# Designing a minibinder against a Gluconobacter Secretin/TonB domain protein

The target is the Secretin/TonB short N-terminal domain-containing protein from Gluconobacter.

Target sequence: MLRIETKALAAAVAELARKTKCPVLVDEELLRGGKSIAIAGVYTPREALIRLLGNAELDVVETVQGLAVMPVSYRAAHCMDHAERM

Starting binder sequence: SSMLDFFAEQFKELMKEYEKTGSEFDLGKIISLLIIATIYLIEGTEKAIEMVKREIVLIENLIKFVGSKKMIEKFEESKELLNFILSKLEEEQ

Here is the predicted structure of the unmutated complex.
């Protein structure tokens, strides 16, 4: 059972990492000014992080080191680059 | 074994750095080392090599996407550690 109350997004991410013992690898600038929703339930660390990030246009990639966070718009640009090669 | 001595030495060095910085990236290095060591012990050298190679490729791809100089530098450090571990595992084959 994981419970994290609404707070500044950086603080919520830090609490998630502490509670799950899974590092979150993120440039803190991506979290600045954001606010998390409250979460409560049974989640994997990745599922919980995706919920905390909400619609922040961030994506989560699992690595052996932890959860890497990156902008979703970068992936969209990468997909367009692939299509342009055609 | 010399491979277990290597893991122990790397753990000590990474723990010293983590104690100084408190960085999630430094903790991530420790976690990756422990997972690699576990795979080495349970599944053997070849499986550990396969896992390390997959992780290096993943990190190389992540570096292309993260968009931040700080993140690129941190993932480059992680890749350096993984390459060091890989070379030691390959010496054992």

All structures and binding outcomes here are computed, not measured.

## Step 1: S32A

Problem: Binder S32, in helix 2, rests against target V64. Does S32A improve predicted recognition of the target?

Solution: Yes, predicted recognition improves, and this becomes the working design. A32 keeps the contact, and its methyl group probably suits the nonpolar valine better than a hydroxyl does.

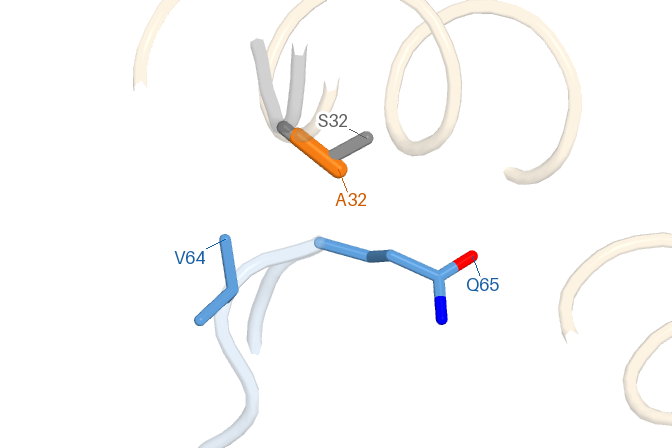
S32A beside target V64 and Q65, with the old side chain gray, the new one orange and target residues blue. Each close-up shows one of several predicted models, with close polar atoms joined by dashes; the text goes by what most predictions agree on, which may be fewer bonds.

## Step 2: E24Y, A32R, I35Y, F65L

Problem: Binder E24 touches target P23 and hydrogen-bonds to the target's V24 backbone. Binder A32 and I35 meet target V64, while F65 grazes target M70, Y74 and R75. Should this set count as a gain-of-binding variant?

Solution: No, predicted binding falls sharply, and the set is dropped. No reliable pose emerges, though arginine may crowd the space alanine occupies.

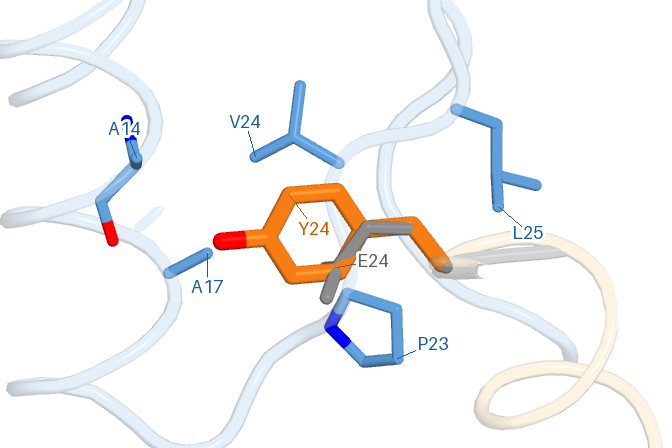
E24Y overlaid on the earlier pose, near target P23, V24 and L25.

## Step 3: E24Y, A32L, I59K, M71Q

Problem: Binder E24 and A32 change again, along with I59, which brushes target Q65, and M71, which contacts target V26 and D27. Is this tolerated without loss of affinity?

Solution: No, much predicted affinity is lost, so the working design stands. The pose is again uncertain. Both this set and the last replace E24 and enlarge residue 32, making those changes suspects.

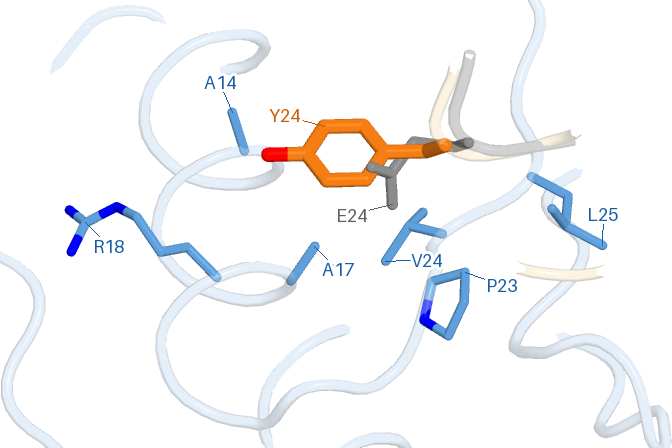
E24Y placed on the earlier pose, near target A17, R18 and P23.

## Step 4: E55I, G67W

Problem: Binder E55, in helix 3, touches target V64 and hydrogen-bonds to its backbone; binder loop residue G67 has no stable contact. Does this pair improve recognition?

Solution: No, modelled recognition is far worse, and the pair is discarded. There is no dependable pose, but isoleucine's inability to form that hydrogen bond may contribute.

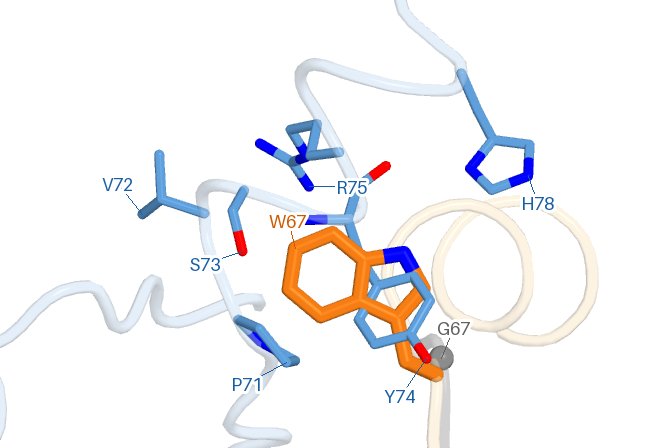
G67W overlaid on the earlier pose, near target P71, Y74 and H78.

## Step 5: F25L

Problem: Binder F25, in helix 2, lies against target L25. Is F25L a gain-of-binding substitution?

Solution: No, it loses predicted binding, so F25 stays. The new leucine makes no lasting contact, suggesting that the aromatic ring supplies needed reach.

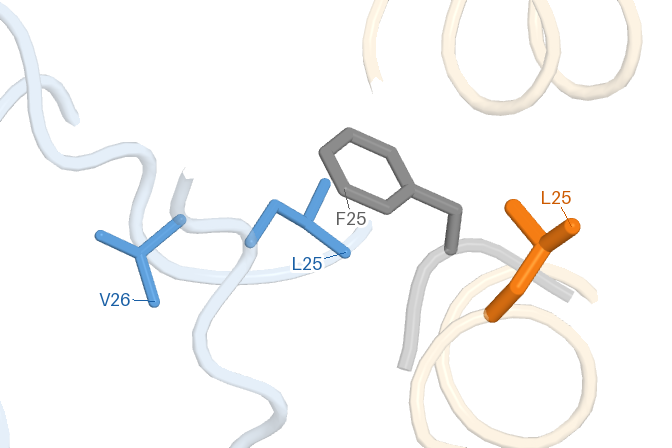
F25L beside target L25 and V26.

## Step 6: F65H, F75L

Problem: Binder F65 skims target M70, Y74 and R75, and F75, in helix 4, contacts target L25. Can both be replaced without losing affinity?

Solution: Yes, predicted affinity is about unchanged, though the pair is not adopted. H65 settles against target M70 while L75 loses contact, so the effects may cancel.

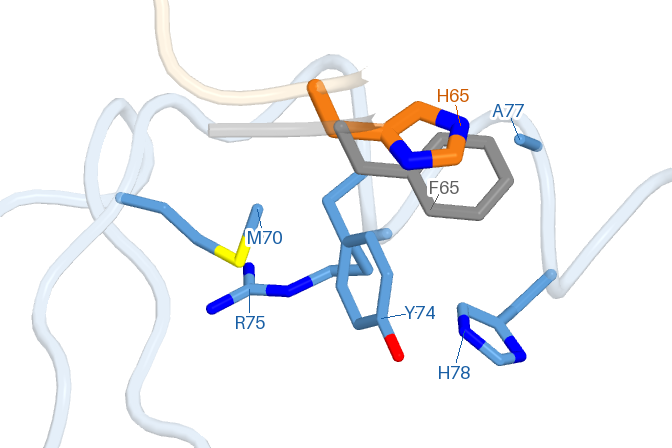
F65H near target M70, Y74 and R75.

## Step 7: L27W, M51F

Problem: Binder L27 touches target P23, and M51 touches target V64. Do aromatic replacements confer better recognition?

Solution: No, predicted recognition worsens, and the pair is set aside. Both contacts persist, and W27 hydrogen-bonds to the target's K21 backbone, although binder E24 leaves target P23. These contacts do not clearly explain the decline.

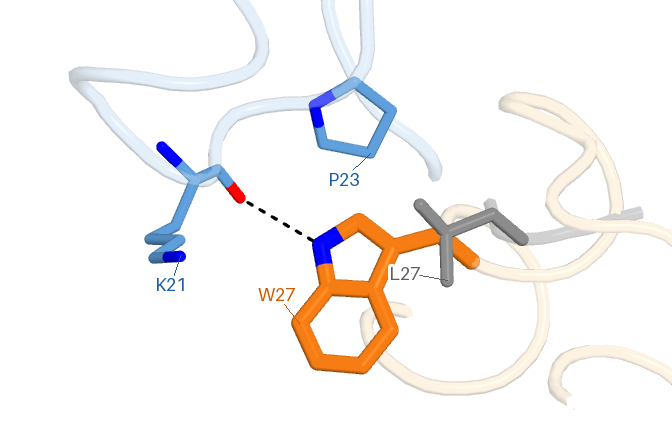
L27W beside target K21 and P23.

## Step 8: N61D, L62M

Problem: In binder helix 3, N61 has no regular partner, while L62 meets target V61 and M70. Should this pair be considered a gain-of-binding variant?

Solution: Yes, it gains predicted binding, and both substitutions are kept. M62 adds target T63, A68 and Y74 to leucine's contacts, while D61 only grazes target Y74 and H78. The longer, flexible methionine may fit this patch better, but its effect is not isolated.

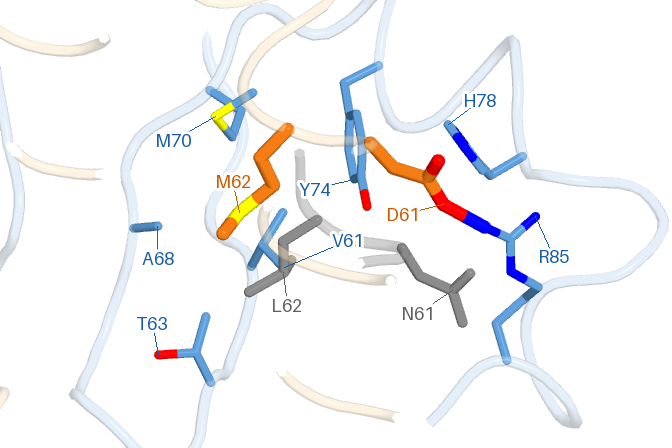
L62M and N61D near target V61, T63, M70 and Y74.

## Step 9: E24D, I59T, M62L, F65E

Problem: Binder E24 engages target P23 and V24, I59 brushes target Q65, and M62 fills its patch. Binder F65 now covers target P71, S73, Y74, A77 and H78. Is changing all four tolerated?

Solution: No, predicted affinity drops, and the working design stands. D24 and T59 preserve their contacts, but L62 loses target T63 and Y74, and E65 meets only target M70. Reduced nonpolar coverage is a plausible cause.

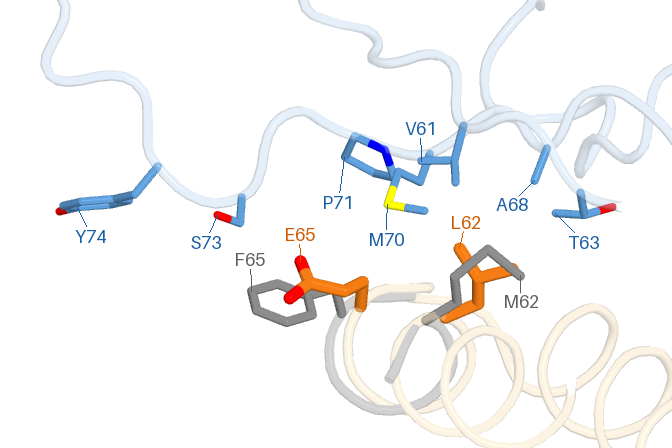
M62L and F65E near target T63, M70 and Y74.

## Step 10: E24D, F25I, I35G, F65Y

Problem: Binder E24 engages target P23 and V24, F25 meets target L25, I35 meets target V64, and F65 covers the target's Y74 region. Does this set improve recognition?

Solution: No, computed recognition worsens greatly, and nothing is kept. Y65 retains broad contact, but D24 loses the hydrogen bond, I25 hardly reaches target L25, and G35 loses contact. The smaller helix 2 side chains are likely responsible.

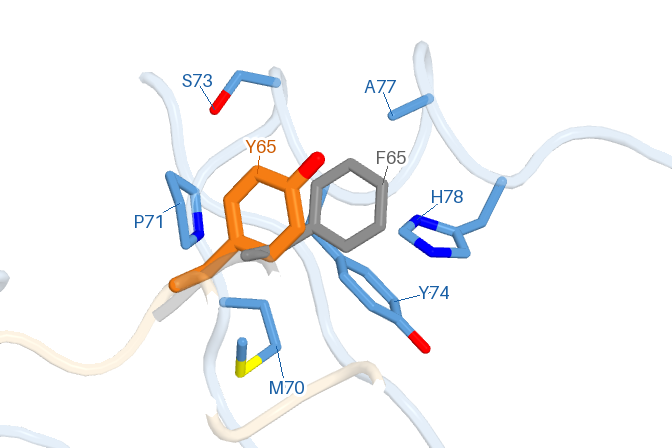
F65Y near target M70, P71, Y74 and H78.

## Step 11: E55G

Problem: Binder E55 leans on target V64 and hydrogen-bonds to its backbone. Does E55G qualify as a gain of binding?

Solution: No, the predicted loss is large, so E55 stays. Glycine makes neither interaction and may also loosen helix 3. As a lone substitution, it ties the loss to this position.

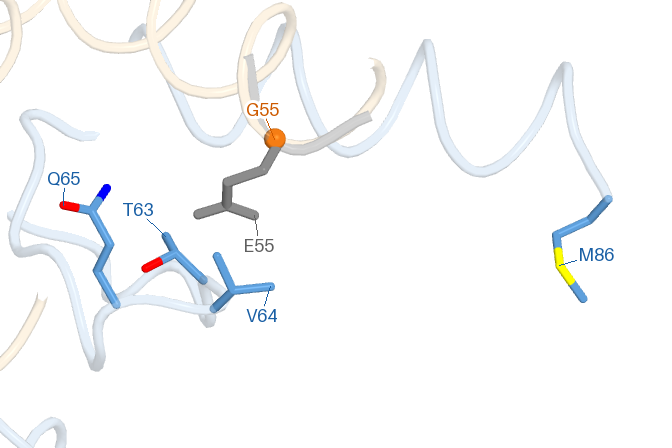
E55G beside target T63, V64 and Q65.

## Step 12: I31N, F65H

Problem: Binder I31, in helix 2, touches target P23, and F65 covers the target's Y74 region. Is this pair tolerated without loss of affinity?

Solution: Yes, predicted affinity even improves, and both enter the working design. N31 keeps target P23, touches target Q65 and hydrogen-bonds to the target backbone at V64 and Q65. H65 contacts only target Y74 and A77, so the amide's new bonds seem the likelier source of the gain.

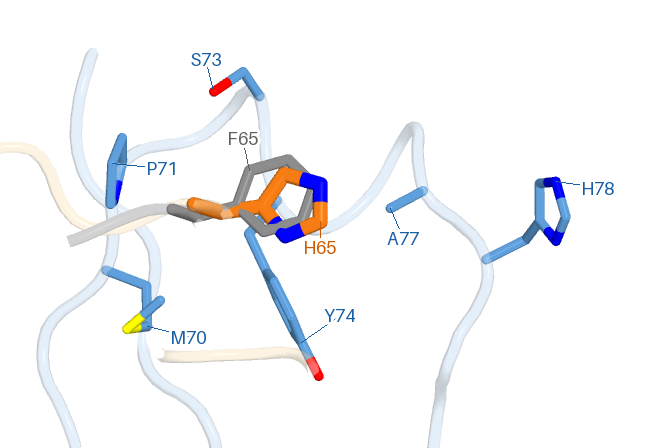
F65H near target P71, Y74 and A77.

## Step 13: K53R

Problem: Binder K53, in helix 3, makes no sustained target contact. Does K53R improve recognition?

Solution: No; predicted recognition is essentially unaffected, and K53 remains. Arginine keeps the charge and also finds no partner, which probably explains the tie.

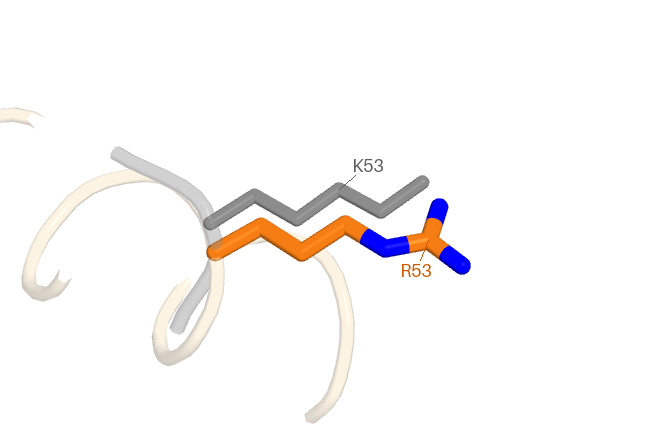
K53R, with no target residue close enough to draw.

## Step 14: F25L, I35L

Problem: Binder F25 and I35 contact target L25 and V64, respectively. Do two leucines make a gain-of-binding variant?

Solution: No, predicted binding is far weaker, and neither is kept. L35 still meets target V64, but binder L25 only grazes target Q65. Losing the ring probably hurts again, and the altered shape at 35 may add to it.

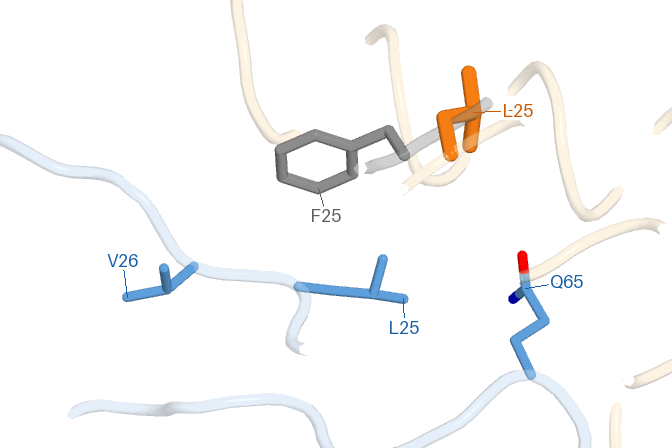
F25L near target L25, V26 and Q65.

## Step 15: E24P, V66E, K70Y, M71F

Problem: Binder E24 bonds to the target's V24 backbone, and loop residue V66 touches target M70. In binder helix 4, K70 brushes target E28 and M71 spans target L25 to D27. Does affinity survive these substitutions intact?

Solution: No, predicted affinity falls, and the set is dropped. P24 loses the bond, E66 only grazes target P71, Y70 meets target D27, and F71 shifts to target M70. Binder N31 also loses target P23 and Q65, so several disruptions may contribute.

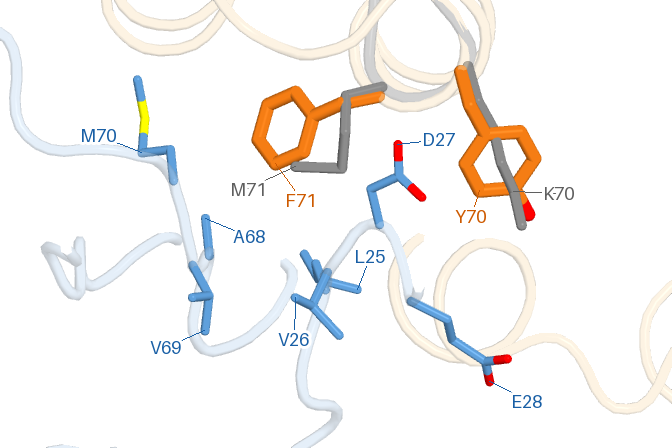
M71F and K70Y near target L25, D27, E28 and M70.

## Step 16: L27W, E73N

Problem: Binder L27 touches target P23, while E73, in helix 4, has no consistent partner. Does this pair confer improved recognition?

Solution: No; modelled recognition is about the same, and the working design stands. W27 spreads across target A17, K21, C22 and P23, and N73 stays unengaged. Binder M71 loses target L25, perhaps offsetting the added contact.

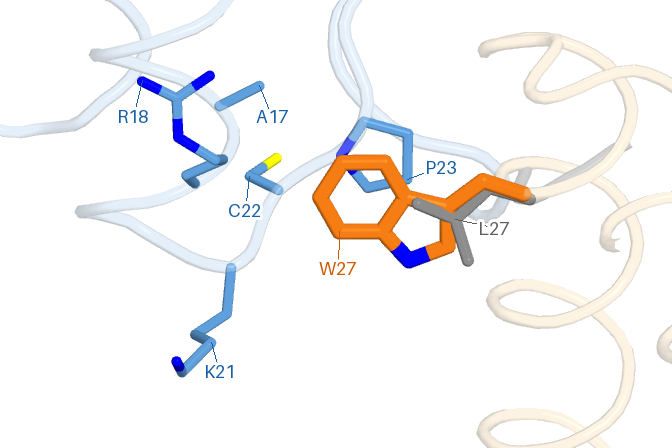
L27W beside target A17, K21, C22 and P23.

## Step 17: F25K, L27E, E55W, V66A

Problem: Binder F25, L27 and V66 meet target L25, P23 and M70, respectively, and E55 engages target T63 and V64. Should this set count as a gain of binding?

Solution: No, it loses predicted binding and is discarded. The binder sits differently, with W55 against target L25, T63, Q65 and A68. K25 merely skims target V64, and E27 and A66 lose contact. Charged side chains probably suit the nonpolar partners of 25 and 27 poorly.

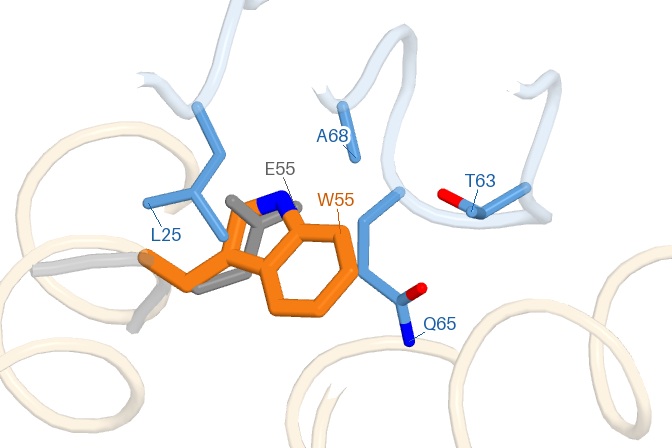
E55W near target L25, T63, Q65 and A68, with the old binder overlaid on the new pose.

## Step 18: F25Y, L27W, H65F, K74G

Problem: Binder F25 meets target L25, L27 meets target P23, and H65 meets target Y74 and A77; binder K74 has no stable contact. Are these substitutions tolerated without loss of affinity?

Solution: Yes, predicted affinity even rises, and all four are kept. Y25 holds target L25, W27 covers target A17 and K21 to P23, F65 regains target P71 and S73, and G74 stays unengaged. Binder A32 gains a backbone hydrogen bond with target V64, and K70 a salt bridge with target E28, although the bonds to the target's V24 and Q65 backbone disappear. Broader aromatic contact may help, but no single substitution can take the credit.

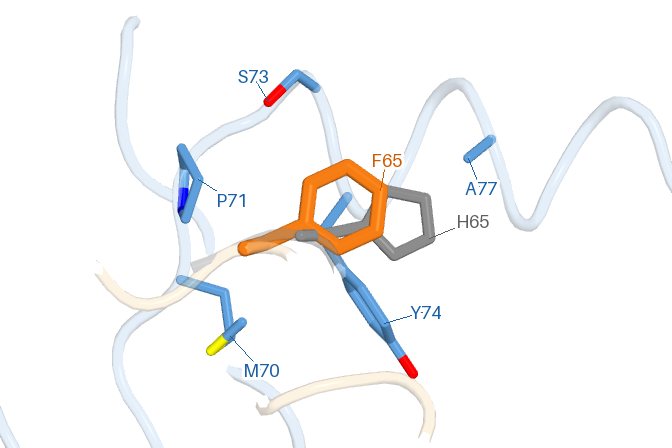
H65F near target P71, S73, Y74 and A77.

## The final design and what the target wants

The step 18 design is the best overall, with far better predicted binding than the start. It carries F25Y, L27W, I31N, S32A, N61D, L62M and K74G.

Final sequence: SSMLDFFAEQFKELMKEYEKTGSEYDWGKINALLIIATIYLIEGTEKAIEMVKREIVLIEDMIKFVGSKKMIEGFEESKELLNFILSKLEEEQ

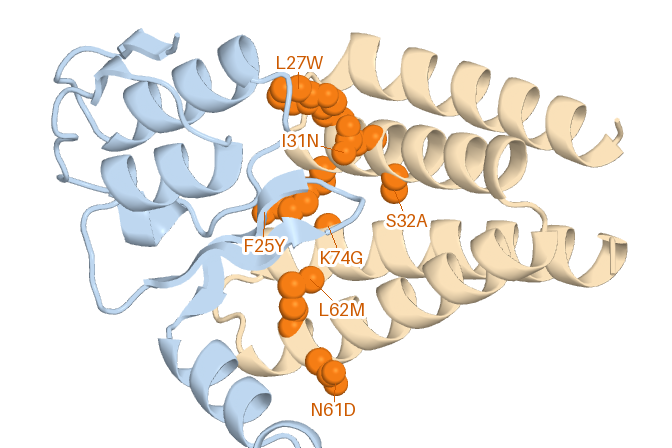
The final complex, with the target pale blue, the binder pale orange and side chains that differ from the start as orange spheres.

Around target V64 and Q65, the predictions favor a binder with a small alanine at 32, a nonpolar isoleucine at 35, and N31 and E55 to hydrogen-bond with the target backbone. Single substitutions support A32 and E55 most directly.

They also favor an aromatic ring at binder 25 and methionine at 71 against target L25, with M62, F65 and V66 covering the target surface around M70 and Y74. Histidine is workable at 65. Tryptophan at 27 can widen contact around target P23, but its own benefit is unproven.

The predictions disfavor removing the ring at 25 or the glutamate at 55. Less certainly, since the evidence comes from combined substitutions, they disfavor bulk at 32, glycine at 35, and charges at 25, 27, 65 or 66.